# Mutating a nanobody against an archaeal PIN domain protein

The target was a PIN domain-containing protein from Archaea, possibly one domain of a longer chain. Its binding site was mostly helical, with a few loop residues, and mixed charged, aromatic and aliphatic side chains.

Target sequence: MQNTQNIYIDTCFFQGYLWGKSDEKENAKDILSKIESNVRNNPEINVKIPFIVVGELINNLIRENFEQGVREEIMYKFFERLKDLKADIIPPNKCCYAKAKLLIERDRYLVEHAPTDTLIVSCALCDMDSAFLLTEDSLLLVSYSLKEIERAMREAGKRNRQLKITNEF

Starting nanobody (VHH): EVQLQESGGGLVQAGGSLRLSCAASGRIDSDFARGWFRQAPGKEREFVAEINLGNGSTYYADSVKGRFTISRDNAKNTVYLQMNSLKPEDTAVYYCAALRLRRPTKLYWGQGTQVTVSS

Computed backbone of the complex, before any changes:
């Protein structure tokens, strides 16, 4: 798939959009709107959501102390937002498990403090056409081992483009 | 807002010892970990040690395990890095760090202190 650019979105942007505080909500809205516009205007740009992001979002939603009916409205809004983004929900594969195992060996600090993010980024690494992983998580943003693994995969021909792990779009 | 200030860096001979301190101001509580990273010339910043403020557990990079010890003084809101059996490869700028553990994680940095180990 030449020129394909897949955008991966971490749980925190959806959570910020759906029930975040004022600044988190406005930032998440801005970023999701920019992504939606790019998807609408560029057929080579796609949104991919690792299934574990959906699971994490549901778990976090259940743990929130919401009034009756609010959780259902939030889930409706989430899936409507996925439709607007034309998002694909992506299951893990063998490559994802192999990269998660490698991260356990290479960046125990990341895995210790952000195990769900480790799985999310492993899925993005294994997509040859992933261009972005959007996250607010400081440990993903600063991991040297992730940059080395990503570069090694590109040098081995296992990636068609550089993956940018960032909180900006 | 969290602010971190390192002290205790300097020049030391190989085999020697040095103790780094990191005082913190702002809201740091039990959902934080405190730690140290270092950056040698021409290299990326790397993890050294941390202590979880909630349960007191510690974690070390393999390259320093057995030689470095992280500890805390909660009354002074300060963490320490005791560095023993220092080697020239330990030469780096050492950065104090505070990590908010709840997601999304947030990592706060000090200004850095130079440690130089001469042969």

All structures and binding effects described here were predicted, not measured. Residues are numbered sequentially along each chain rather than by an antibody scheme.

In the starting model, the nanobody's framework residues Phe37 and Phe47 rested against target Tyr109, and its Glu44 against target Tyr144. The binding loops CDR2 and CDR3 supplied most other contacts. Each candidate added one mutation to the current lead, the best design so far, and was compared with it.

## Proline 104 to arginine

Pro104, in CDR3, lay against target Cys12 and Glu136. Changing it to arginine was predicted to destabilize the complex severely, so proline stayed. The candidate could not be placed reliably on the target. A long, charged side chain may not have fitted, or the loop may have needed proline's rigidity.

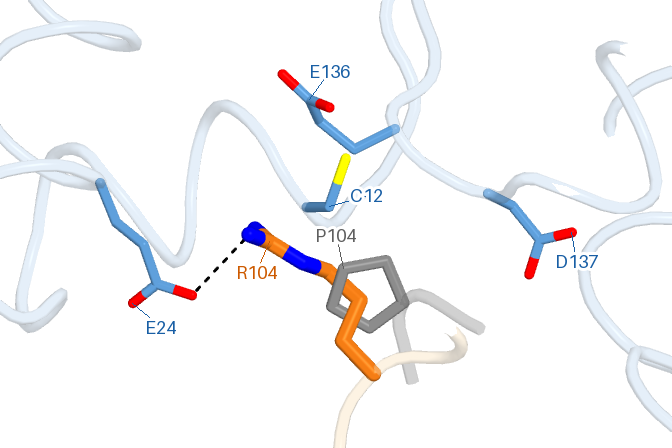
Proline 104 to arginine near target Cys12, Glu136 and Asp137, with the old side chain gray, the new one orange and target residues blue. The close-ups each come from a single predicted structure, whose polar contacts are dashed; a bond that most other predictions lack is treated as absent in the text.

## Arginine 103 to tyrosine

Arg103, also in CDR3, formed salt bridges with target Asp10, Glu56 and Asp117. Tyrosine in its place was predicted to be roughly neutral and was not adopted. It hydrogen-bonded to target Asp10 and the Cys12 backbone and touched Thr11 and Cys12, while nanobody Thr105 lost its bond to the backbone of target Leu139. The new contacts may have offset the lost ones.

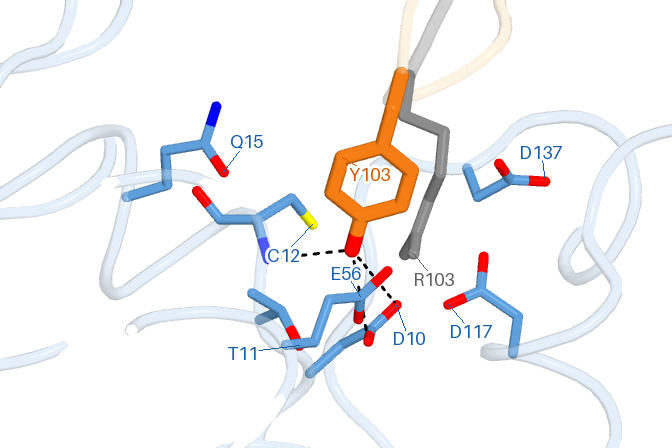
Arginine 103 to tyrosine, with target Asp10, Thr11, Cys12, Glu56 and Asp117.

## Threonine 105 to histidine

Thr105 hydrogen-bonded CDR3 to target Asp137, Ser138 and Leu139, and sat against Asp137 and Leu139. The mutation to histidine was expected to enhance affinity, and this candidate became the current lead.

His105 kept the bonds to Asp137 and the backbone pairing with Ser138, and still touched Leu139. It also reached target Ala114 and hydrogen-bonded to the backbone of target His113. The larger polar ring probably helped by bridging two stretches of the target, even though the bond to Leu139 disappeared and nanobody Leu101 lost contact with His113.

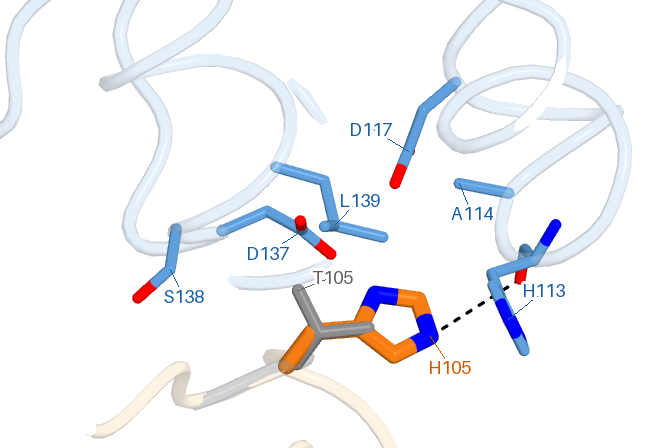
Threonine 105 to histidine, with target His113, Ala114, Asp137, Ser138 and Leu139.

## Leucine 99 to glutamine

Leu99, in CDR3, nestled among target Tyr109, His113 and Leu139. Substituting glutamine gave a large predicted loss, and leucine was retained. No dependable binding geometry emerged. A polar amide was probably a poor match for a surface made of two rings and a leucine.

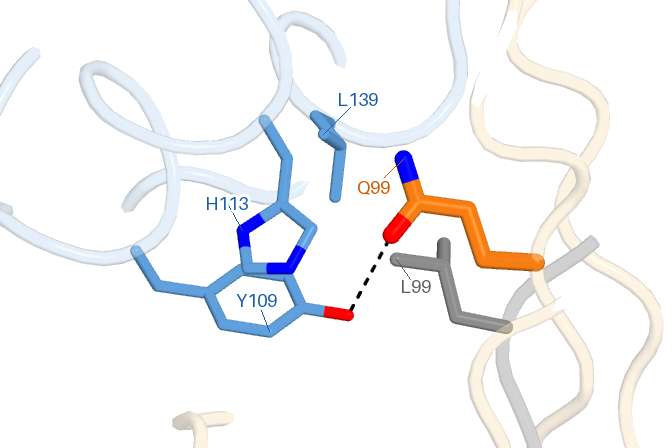
Leucine 99 to glutamine, with target Tyr109, His113 and Leu139.

## Leucine 107 to glutamate

Leu107, near the end of CDR3, hydrogen-bonded through its backbone to target Ser138. Glutamate here was predicted to be strongly deleterious and was discarded. The model left the nanobody's placement uncertain. A backbone bond does not explain a side-chain preference, though a charge near target Leu139 and Val142 may have been costly.

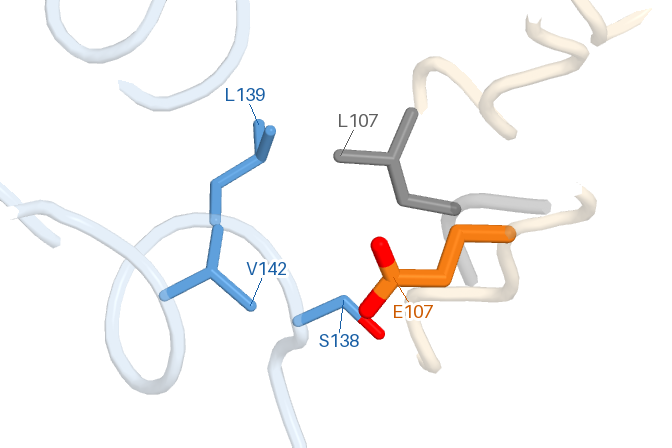
Leucine 107 to glutamate, overlaid on the earlier design's pose, with target Ser138, Leu139 and Val142.

## Histidine 105 to aspartate

Nanobody His105 linked target His113 and Ala114 with Asp137, Ser138 and Leu139. With aspartate there, the candidate was predicted to bind far more weakly, so histidine remained. Its contacts could not be assigned with confidence. Aspartate may have been too short to span the site and repelled by target Asp137.

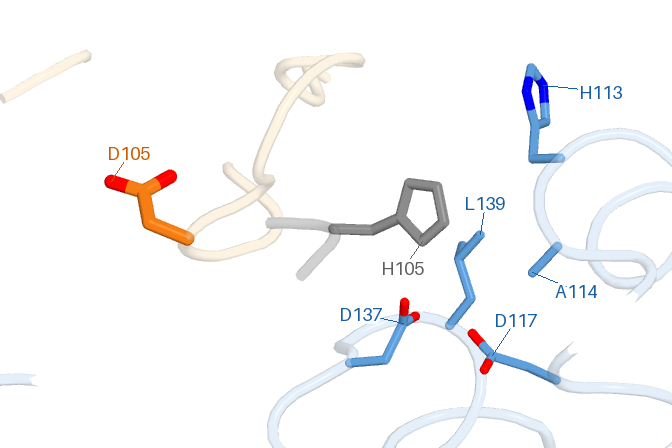
Histidine 105 to aspartate, overlaid on the earlier design's pose, with target His113, Ala114, Asp117 and Asp137.

## Tyrosine 59 to tryptophan

Tyr59, in CDR2, had initially contacted target Arg108 and Tyr109, but in the current lead it touched and hydrogen-bonded to Glu112. Tryptophan was predicted to stabilize the complex and was carried forward alongside His105. It gave up the hydrogen bond but lay across Arg108, Tyr109 and Glu112 together. Broad coverage of this helix was apparently worth more than the polar bond.

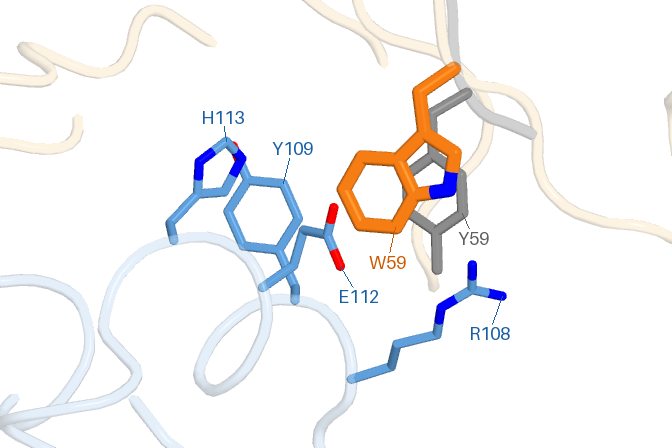
Tyrosine 59 to tryptophan, with target Arg108, Tyr109 and Glu112.

## Glutamate 50 to tryptophan

Glu50, in CDR2, hydrogen-bonded to target Tyr109 and His113 and leaned against Tyr109. Replacing it with tryptophan was expected to reduce affinity sharply, and the current lead stood. The model found no convincing arrangement for the complex. The bulky ring could not accept hydrogen bonds as glutamate did, and may have crowded the site.

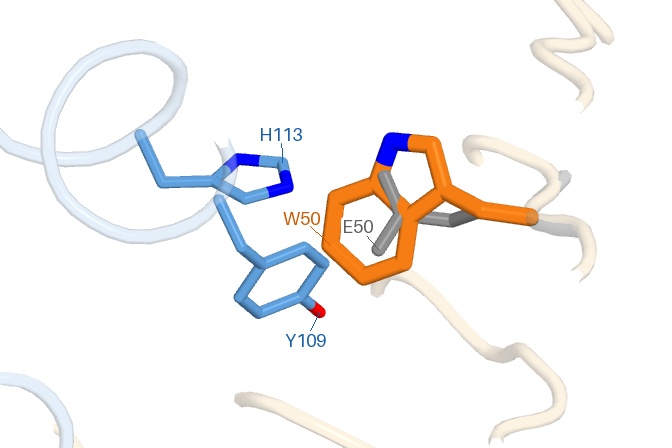
Glutamate 50 to tryptophan, overlaid on the earlier design's pose, with target Tyr109 and His113.

## Tryptophan 59 to phenylalanine

Nanobody Trp59 covered target Arg108, Tyr109 and Glu112. Exchanging it for phenylalanine brought a predicted loss, so tryptophan was kept. Phenylalanine touched the same residues, which left the difference unexplained by contacts alone. Its smaller ring may have buried less surface.

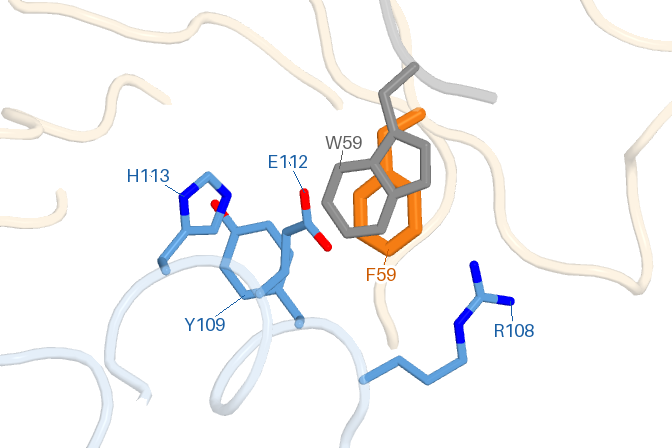
Tryptophan 59 to phenylalanine, with target Arg108, Tyr109 and Glu112.

## Glutamate 50 to glutamine

Nanobody Glu50, the hydrogen-bond partner of target Tyr109 and His113, was changed to its uncharged counterpart, glutamine. The mutation was predicted to be deleterious and was dropped. Glutamine preserved the bonds and the packing, so the contacts offered no direct explanation. A charged carboxylate may simply have formed stronger hydrogen bonds than an amide.

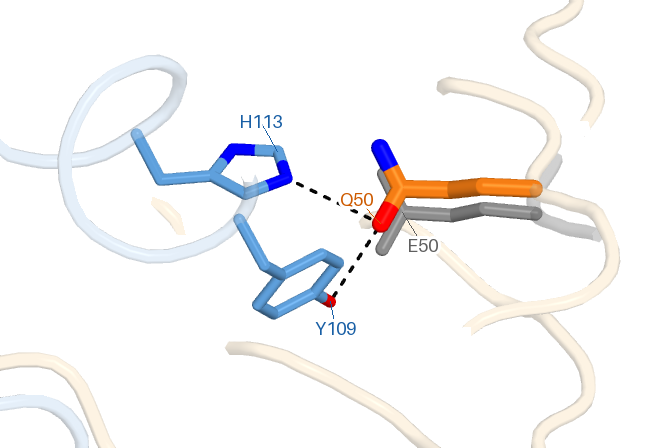
Glutamate 50 to glutamine, with target Tyr109 and His113.

## Leucine 107 to valine

Nanobody Leu107, whose backbone bonded to target Ser138, was shortened to valine. This candidate was predicted to bind more weakly, leaving leucine in place. Valine touched target Ser138 and Leu139, and nanobody Arg103 gained packing against target Glu56, but the backbone bond was gone. Valine branches close to the main chain and may have shifted it out of position.

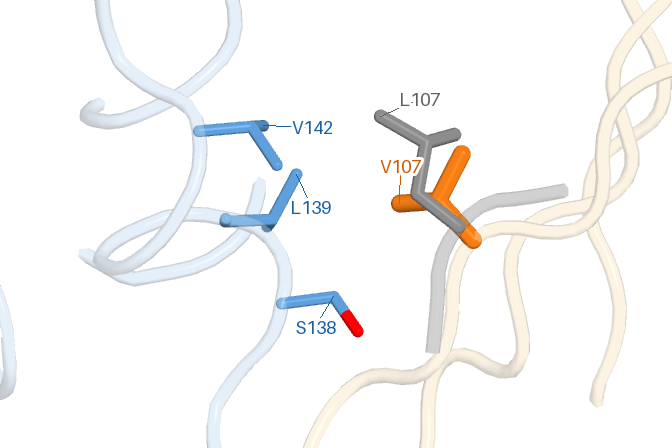
Leucine 107 to valine, with target Ser138, Leu139 and Val142.

## Arginine 103 to lysine

In the current lead, Arg103 made salt bridges with target Glu56 and Asp117. Lysine produced a predicted gain and was carried forward with Trp59 and His105. It formed the same salt bridges, so the contacts did not account for the improvement. Its compact charged tip perhaps fitted between the acids more easily than arginine's broad one.

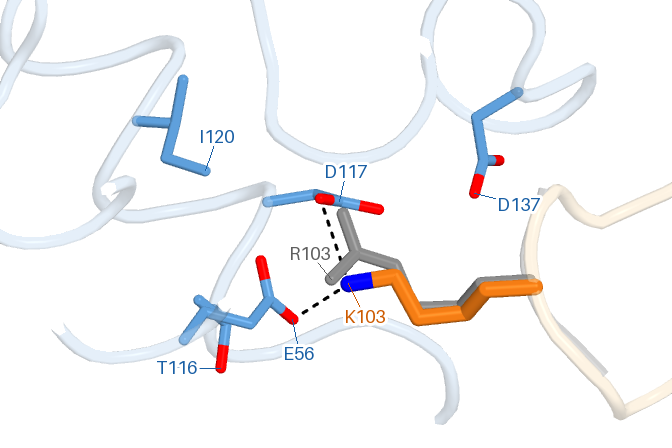
Arginine 103 to lysine, with target Glu56, Thr116 and Asp117.

## Leucine 107 to valine, alongside Lys103

Leu107 still made its backbone bond to target Ser138 when valine was tried in the Lys103 nanobody. The mutation was expected to reduce affinity greatly and was rejected. Valine again lacked the bond, and now touched only Ser138. The missing contact with target Leu139 may have deepened the penalty, suggesting that a mutation's cost depended on the rest of the loop.

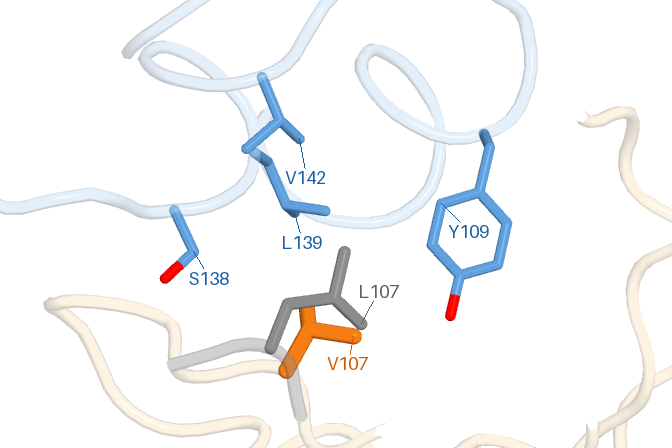
Leucine 107 to valine, with target Tyr109, Ser138, Leu139 and Val142.

## Tryptophan 59 to glutamine

Nanobody Trp59 lay along target Arg108, Tyr109 and Glu112. Glutamine was predicted to destabilize the complex, and tryptophan stayed. The amide hydrogen-bonded to Glu112 but lost the ring's packing. As the comparison with tyrosine had suggested, coverage seemed to matter more here than a hydrogen bond.

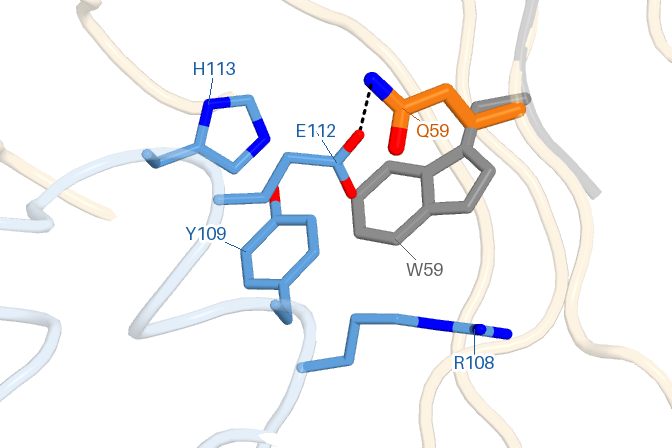
Tryptophan 59 to glutamine, with target Arg108, Tyr109 and Glu112.

## Leucine 107 to tyrosine

Nanobody Leu107, bonded through its main chain to target Ser138, was enlarged to tyrosine. A large predicted loss followed, and the current lead was unchanged. No trustworthy bound structure was available to explain it. The rigid ring may have displaced the backbone from Ser138.

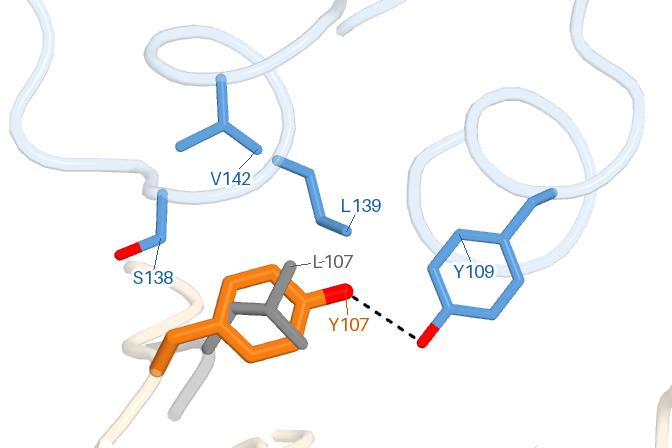
Leucine 107 to tyrosine, with target Tyr109, Ser138, Leu139 and Val142.

## The resulting nanobody

The best design combined tyrosine 59 to tryptophan, arginine 103 to lysine and threonine 105 to histidine. It was predicted to bind far more tightly than the starting nanobody, although its interface was modelled with only moderate confidence.

Final sequence: EVQLQESGGGLVQAGGSLRLSCAASGRIDSDFARGWFRQAPGKEREFVAEINLGNGSTWYADSVKGRFTISRDNAKNTVYLQMNSLKPEDTAVYYCAALRLRKPHKLYWGQGTQVTVSS

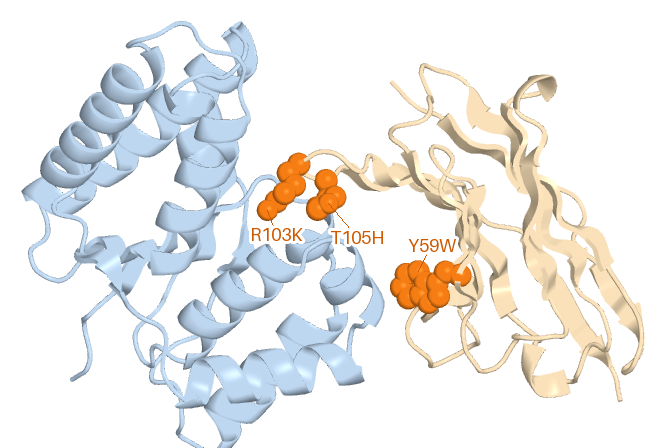
The whole final complex, with the target pale blue, the nanobody pale orange and side chains that differ from the start as orange spheres.

## What this target wants from a binder

Around target Tyr109 and His113, the predictions favored broad packing beside a charged hydrogen-bond acceptor: tryptophan at nanobody position 59, leucine at 99 and glutamate at 50. Framework Phe37, Phe47 and Glu44 also remained in contact with the target but were never varied.

In CDR3, they favored lysine at 103, facing target Glu56 and Asp117, and proline at 104. Histidine was preferred at 105, where it spanned from target His113 to Ser138. Leucine at 107, with its backbone bond to Ser138, outperformed every replacement tried.

The predictions argued against acidic residues at nanobody positions 105 and 107, arginine at 104, glutamine at 99, smaller side chains at 59, glutamine or tryptophan at 50, and valine or tyrosine at 107. Added size was predicted to be beneficial only at 59 and 105, where the larger rings reached more of the target.